What a Minibinder Needs to Hold a Lactoylglutathione Lyase Family Protein

The target is a lactoylglutathione lyase family protein from the archaeon Methanolobus, and the sequence shown may be one domain of it. Lactoylglutathione lyases are best known for helping cells clear toxic methylglyoxal. The binder is a minibinder of 66 residues. All structures and binding outcomes here are computed predictions; none has been measured.

Target sequence: MATFVHIDIPTDNLERSKKFYSELFGWTFEKPFPDMEYYIFATKDLEGNEGIAGGMGNREEPGQSVTNFIEVPSLDEYIKKIKAAGGKVSEPMPVPGMGYLSMCEDTEGNGFGIWEGNPDAK

Starting binder sequence: MSDEEKLKELAKLLETSGSKDVKIPATFEFDKDNDKEYYEEVRHVIFHILNRWWRRRRRRRRRRRR

Predicted starting complex, target first:
């Protein structure tokens, strides 16, 4: 079973959208790099436990929507599964020392990512 | 080079690239021994950087279809 590891939310006004989500849902935001227009957010579930996290950054193109990232146990296995199920998958992008990432499209044309954590990635 | 500097260089490399075959250099190795919170923070930034690169690459391919 696999679930989300990151939800990337585009915005046209970072301060406005931070205010919206923090005041309504209690999300917390952190700016990891002062010179980067990007915030990481954290959520809690209704029991107060750590929820799904993600990031918020400037919209890159008109119509860009939320992009979900799913962590999978094996990128090679899931590339095959996604293609067999009618999706599209990019070639893996190795992230040295951390893992592998592929960008995908589901059967409906929605873009999403898949990630395999792997400390031996090269 | 610090991890912050590596992430800034990665973002710059991807932003200036015109090729769909750009790969993260093997010299961009992030510290595996940091705690879980640090690892997850770096990973969130990487997802953002690569998503941004992927979308820009798709726009360039659409322009070339003409």
């Amino acid at each position: 079973m696999a679930t989300f590891v990151h939800i990337d939310i585009p915005t046209d006004n970072l301060e406005r959208s931070k205010k919206f989500y923090s005041e309504l849902f209690g999300w917390t935001f952190e700016k990891p790099f002062p010179d980067m227009e990007y915030y990481i957010f954290a959520t809690k579930d209704l029991e107060g436990n750590e929820g799904i996290a993600g990031g918020m950054g400037n919209r890159e193109e008109p119509g860009q929507s939320v992009t979900n990232f799913i962590e999978v146990p094996s990128l090679d296995e899931y590339i095959k599964k996604i293609k067999a199920a009618g999706g599209k998958v990019s070639e893996p992008m190795p992230v040295p020392g951390m893992g592998y990432l592929s960008m995908c499209e589901d059967t409906e044309g929605n873009g999403f990512g898949i990630w395999e954590g792997n400390p031996d990635a090269k | 080079m610090s991890d912050e500097e590596k992430l800034k260089e990665l973002a710059k490399l991807l932003e200036t690239s015109g090729s769909k075959d750009v790969k993260i250099p093997a010299t961009f190795e992030f510290d595996k021994d940091n705690d879980k919170e640090y690892y997850e923070e770096v990973r969130h930034v990487i997802f953002h950087i690569l998503n941004r690169w992927w979308r820009r690459r798709r726009r360039r391919r659409r322009r070339r279809r003409r």

The target site has a largely greasy floor of strands, including V5, F69, M98, L101 and W115. Around it lie acidic residues, among them D8, E30, D35, E60, E61 and E71, and loops that present P32, F33 and P96. The binder lays its long helix 2 across the floor, with F47 packing on target V5, H6, F69, L101 and W115. Its helix 1 reaches target F33, and its connecting loop runs near target P96. The starting binder is the first parent sequence.

1. What happens when a charged loop residue is made small and neutral, K23->A? The substitution scores level with the parent sequence, which stays in place. Neither binder K23 nor its replacement A23 holds a steady contact with the target. The likely reason is that the lost positive charge had no settled partner.

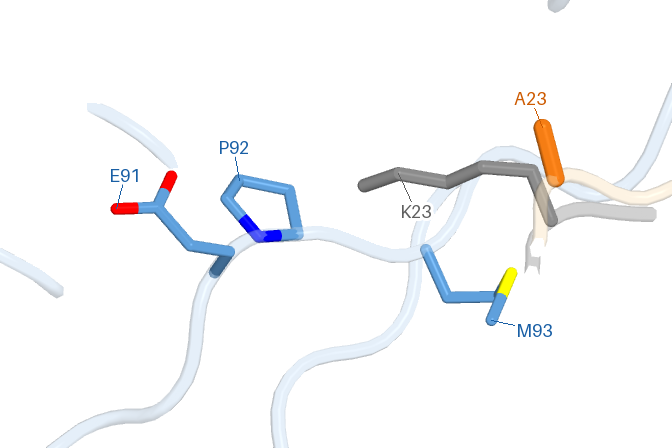
K23->A on the binder, with the old side chain in gray, the new one in orange and target residues E91, P92 and M93 in blue. Each close-up shows one of several predicted models, with close polar atoms joined by dashes; the discussion ignores those that don't recur across predictions.

2. How does the parent respond to three substitutions at once, E29->D in the loop with E41->R and R43->I on helix 2? The trio is predicted to bind about as well as the parent, which is kept. Binder D29 gains packing on target P96 and a hydrogen bond to the backbone of target G97. Binder R41 replaces a like-charge clash near target E30 with a salt bridge. Binder I43, however, gives up the salt bridge to target E71, keeping W115 and adding M98. Gains and losses in charge pairing may roughly cancel.

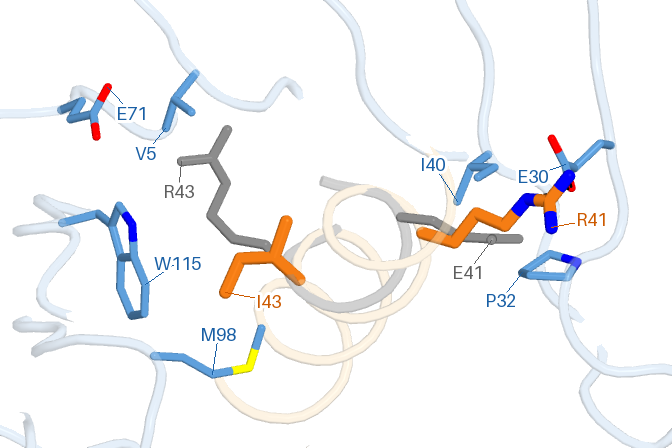
E41->R and R43->I on the binder, near target residues V5, E30, P32, I40, E71, M98 and W115.

3. Does a larger, polar side chain help beside a proline, as in A26->N in the loop? The prediction shows no real change, and the parent sequence remains. Binder A26 only grazes target P96, while N26 packs against it more fully. Proline's side chain offers no hydrogen-bonding partner, so the amide's polarity probably earns little there.

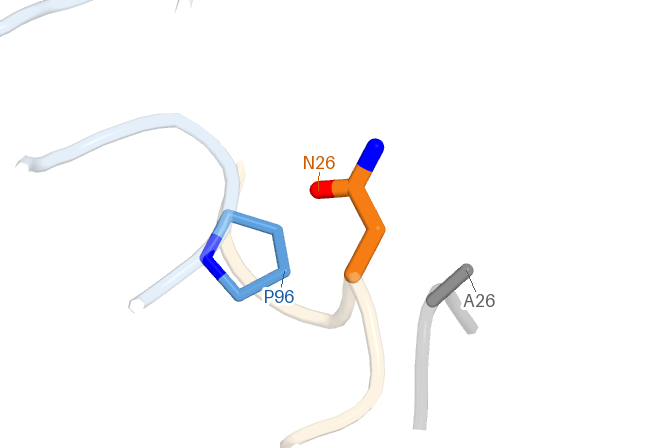
A26->N beside target residue P96, with the old binder laid onto the new pose.

4. What if a long, charged helix 2 residue is cut down, R55->T? The variant is expected to bind much as the parent does, and it is not carried forward. Binder R55 makes a salt bridge with target E61, a hydrogen bond to T67 and packing on Q64. T55 is too short and uncharged to replace the salt bridge, and packs on target E60 and Q64 instead. Elsewhere, binder F30 gains a backbone-to-backbone hydrogen bond with target P96, and binder H48 gains one to target D8. These may offset the loss.

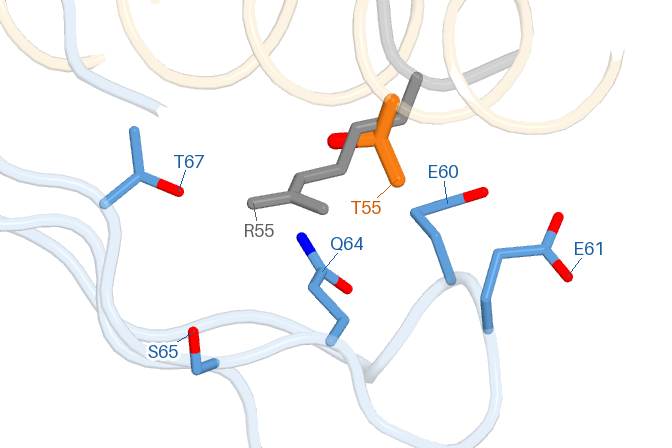
R55->T on the binder, near target residues E60, E61, Q64, S65 and T67.

5. How does helix 2 take R43->Y, L50->K and R58->M together? This variant is predicted to bind worse, so the parent stands. In the parent, binder R43 pairs with target E71 and packs on W115, L50 packs on target M93 and L101, and R58 pairs with target E105. The model places none of the three new side chains reliably, so their contacts cannot be read. One suspect is the charge that L50->K brings to a greasy spot, but no trial isolates it.

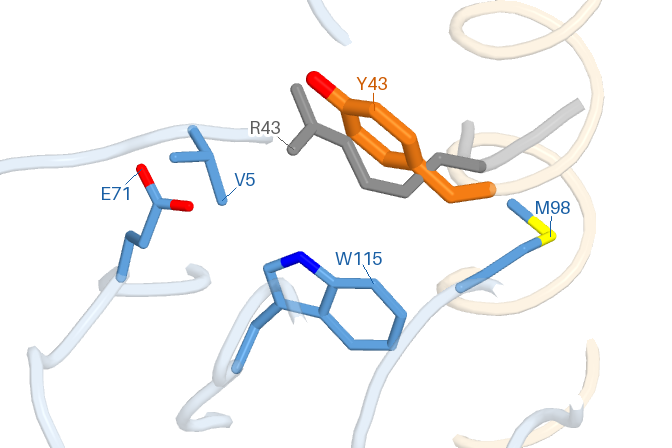
R43->Y on the binder, near target residues V5, E71, M98 and W115.

6. Does it matter which positive residue sits in the loop, K32->R? The two sequences score level, and the parent is retained. Neither binder K32 nor R32 settles against the target, and the charge is the same, which fits the flat result. In the new model binder E41 also loses its packing on target P32 and I40, without a visible penalty.

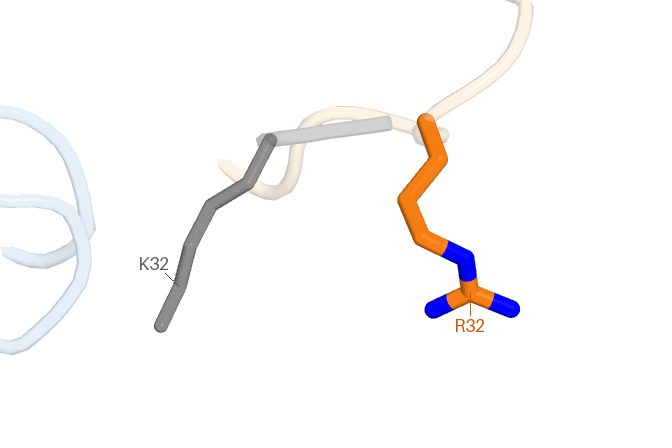
K32->R on the binder, with the old binder laid onto the new pose and no target residue close enough to be drawn.

7. What do E29->P in the loop and R62->K near the end of helix 2 do as a pair? They leave the predicted binding essentially unchanged, and the parent continues. None of the old or new side chains holds a steady target contact. Binder H48 gains a hydrogen bond to target D8, yet the score does not move. Both positions probably lie too far from the target for these substitutions to matter much.

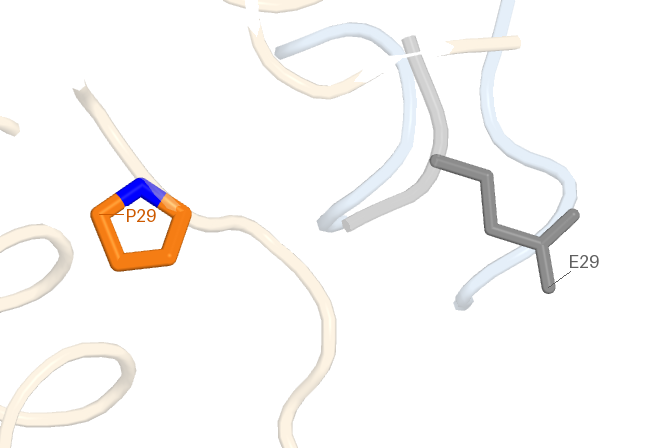
E29->P on the binder, with the old binder laid onto the new pose and no target residue close enough to be drawn.

8. Can helix 2 give up two arginines, R43->L and R52->S? The pair is expected to be neither a stronger nor a weaker binder, and the parent is kept. Binder L43 loses the salt bridge to target E71 but packs on M98 as well as W115, much as I43 does. Binder S52 swaps packing on target E60 for a hydrogen bond to it. Farther off, binder E4 gains a hydrogen bond to the backbone of target D35 and K8 packs on D35 and M36, while V45 loses P32 and R56 loses its salt bridge to E60. At position 43, greasy packing may make up for the lost charge pair.

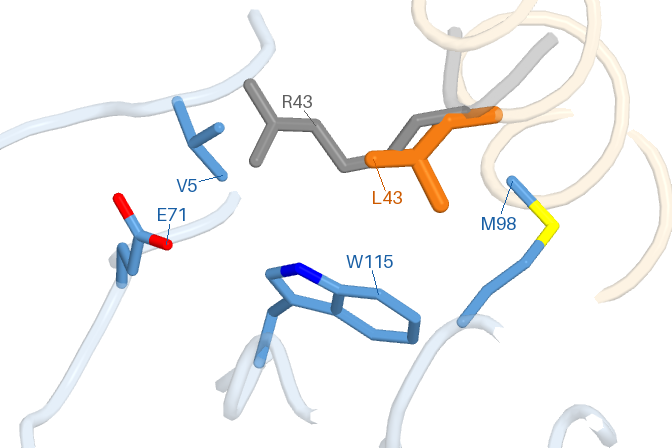
R43->L on the binder, near target residues V5, E71, M98 and W115.

9. What follows from E29->I in the loop and Y39->F on helix 2? Once more the prediction is a tie, and the parent does not change. Binder I29 picks up packing on target P96, while F39 keeps the packing on target M98 that Y39 has. Since Y39 makes no hydrogen bond to the target in this parent, losing its hydroxyl plausibly costs little.

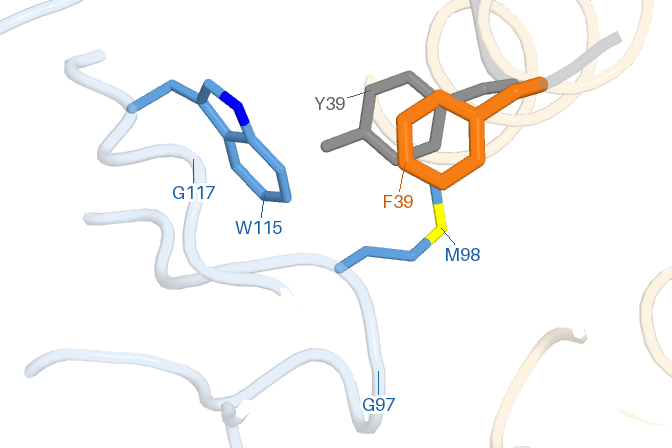
Y39->F on the binder, near target residues G97, M98, W115 and G117.

10. What is the effect of L7->V on helix 1 together with H48->Y on helix 2? This pair is predicted to bind better and becomes the new parent sequence. Binder V7 still packs on target F33. Binder Y48 keeps the packing of H48 on target Y38 and extends it to G57, perhaps because its aromatic ring is larger. Other binder residues gain too: Y39 hydrogen bonds to target W115, R43 packs on V5, and R52 hydrogen bonds to the backbone of N58. The contacts point toward position 48, but the two substitutions are not separated.

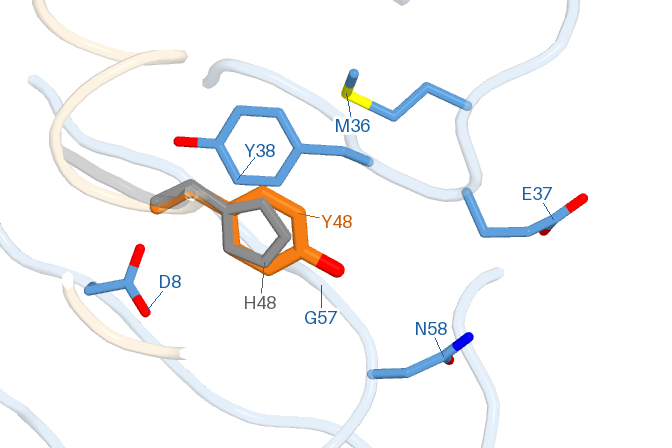
H48->Y on the binder, near target residues D8, M36, E37, Y38, G57 and N58.

11. How does the new parent respond to E4->M and K8->R on helix 1 with A26->L in the loop? The triple variant scores above it and is carried forward. Binder M4 still packs on target F33, now without a negative charge. Binder R8 also keeps F33 and adds a salt bridge to target D35, which K8 lacks in this parent. L26 touches target P96 as lightly as A26 does. A less acidic helix 1 plausibly suits a patch containing F33 and D35, though the credit belongs to the group.

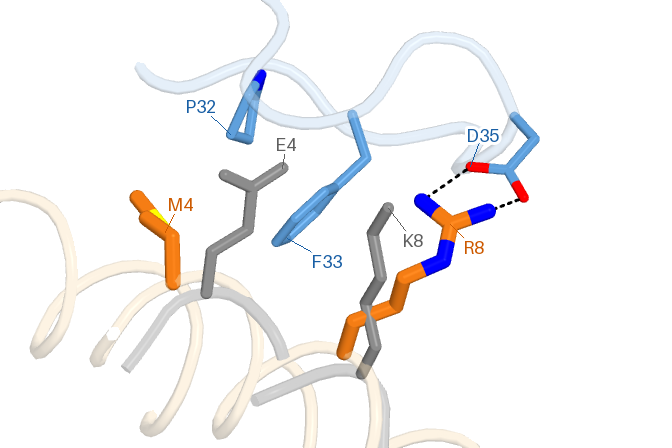
K8->R and E4->M on the binder, near target residues P32, F33 and D35.

12. Can the central aromatic of helix 2 carry a hydroxyl, F47->Y? The substitution makes no clear difference to predicted binding, and the parent is kept. Binder Y47 packs on the same target residues as F47: V5, H6, F69, L101 and W115. It gains no hydrogen bond to them, so the added polarity seems to bring no benefit. Binder Y39 loses its hydrogen bond to target W115 in this model.

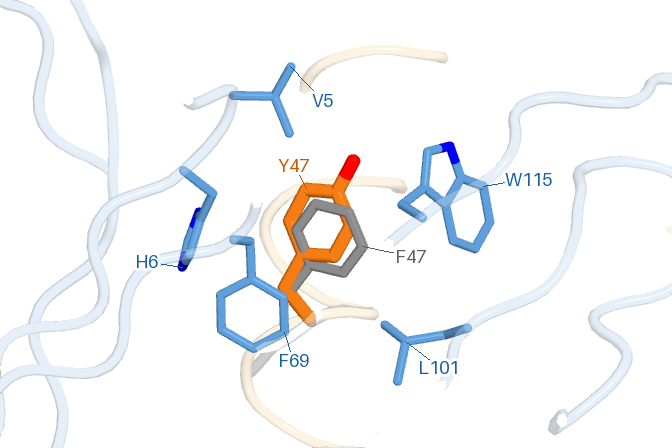
F47->Y on the binder, near target residues V5, H6, F69, L101 and W115.

13. What happens when two charged helix 2 residues are replaced, E40->L and R52->Y? The variant is expected to be a weaker binder, and the parent holds. Binder L40 escapes the like charge of target E50 but finds no steady contact. Binder Y52 still packs on target E60, yet loses R52's salt bridge there and its hydrogen bond to the backbone of N58. Losing that positive charge is a plausible cause. R52->S scores level in trial 8, but from a parent in which R52 only packs on E60. The two substitutions remain unseparated.

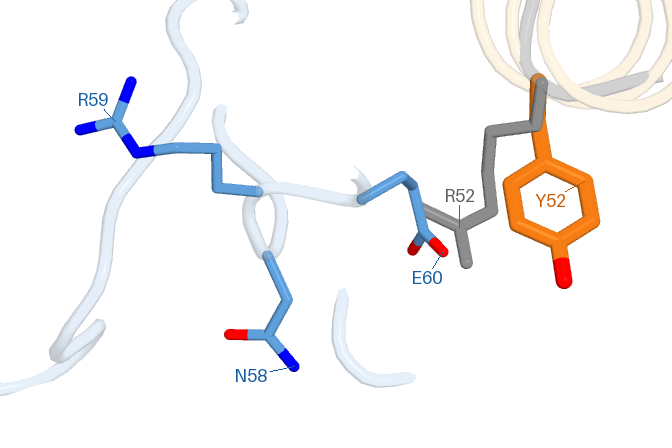
R52->Y on the binder, near target residues N58, R59 and E60.

14. Does one more carbon in an amide side chain matter, N51->Q on helix 2? It is predicted to bind better, and it joins the parent sequence. Binder N51 packs on target F69. Q51 keeps that contact, adds packing on M103 and hydrogen bonds to target D8. The longer reach probably explains the gain, and as the only substitution here it earns the credit. Some packing on target M93 shifts from binder I24 and L50 to W54.

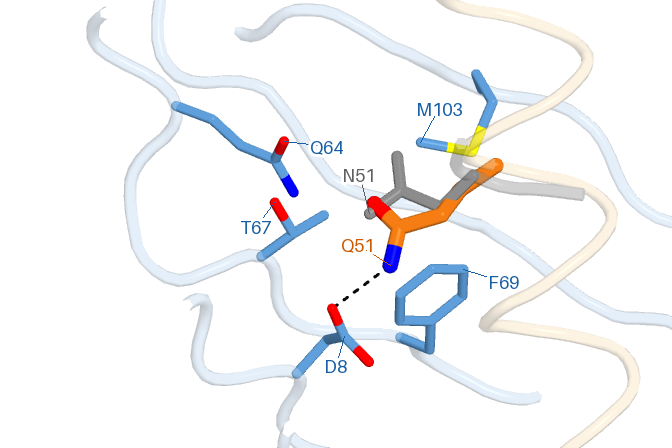
N51->Q on the binder, near target residues D8, Q64, T67, F69 and M103.

15. What do Y38->E and R57->K, both on helix 2, do together? The pair scores above the parent and replaces it. The contacts do not explain why: neither Y38 nor E38 holds the target, and K57 gives up only R57's faint touch on target M93. The cause stays open, as does each substitution's share.

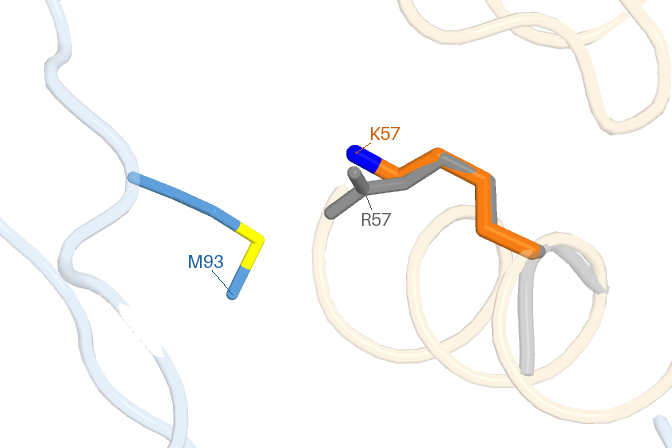
R57->K on the binder, near target residue M93.

16. Is it useful to reverse a charge and enlarge a greasy residue on helix 2, E41->K with V45->L? The variant is predicted to bind worse, so the parent is unchanged. Binder K41 turns a like-charge approach to target E30 into a salt bridge. Binder L45 keeps P32, gains F33 and Y38, and loses M36. Meanwhile binder Y48 loses its hydrogen bond to the backbone of target N58. The larger L45 may disturb its surroundings, but that is only a guess, and the pair is not separated.

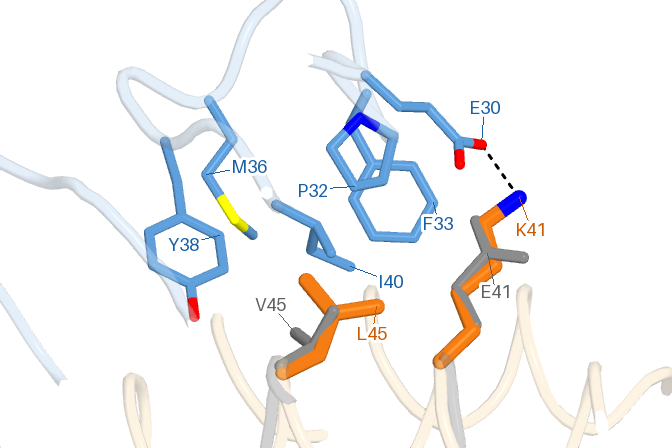
V45->L and E41->K on the binder, near target residues E30, P32, F33, M36, Y38 and I40.

The best sequence overall is therefore the one that emerges from trial 15. It is predicted to bind far better than the starting binder, and carries E4->M, L7->V, K8->R, A26->L, Y38->E, H48->Y, N51->Q and R57->K.

Final binder sequence: MSDMEKVRELAKLLETSGSKDVKIPLTFEFDKDNDKEEYEEVRHVIFYILQRWWRRKRRRRRRRRR

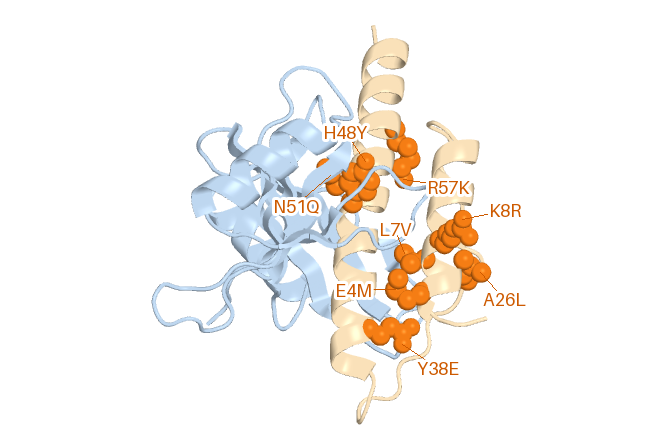
The whole final complex, with the target in pale blue, the binder in pale orange and the side chains that differ from the start as orange spheres.

What does this target want from a binder? The predictions favor a helix 2 that sets greasy side chains on the strand floor: V42, I46, F47 and L50, with F47 at the center. An aromatic residue suits position 47, where a hydroxyl neither helps nor hurts. Position 51 has the clearest lesson, a glutamine long enough to reach target D8 while packing on F69 and M103. Tyrosine at 48 looks favorable beside target Y38 and G57, though it arrives with L7->V. On helix 1, a greasy residue at 4 and arginine at 8 appear to suit target F33 and D35, again as part of a group.

Positive side chains at 52, 55 and 56 match target E60 and E61, but single contacts are not sacred: R55->T scores level, and position 43 accepts isoleucine or leucine within level variants. Loop positions 23, 29 and 32 are forgiving in the changes tried. The predictions advise caution over a charge at 50, loss of arginine at 52 once it pairs with E60, and a larger residue at 45, although each was tested only in company. Nor is a new salt bridge enough by itself: position 41 gains one with target E30 in two variants, and neither scores above its parent.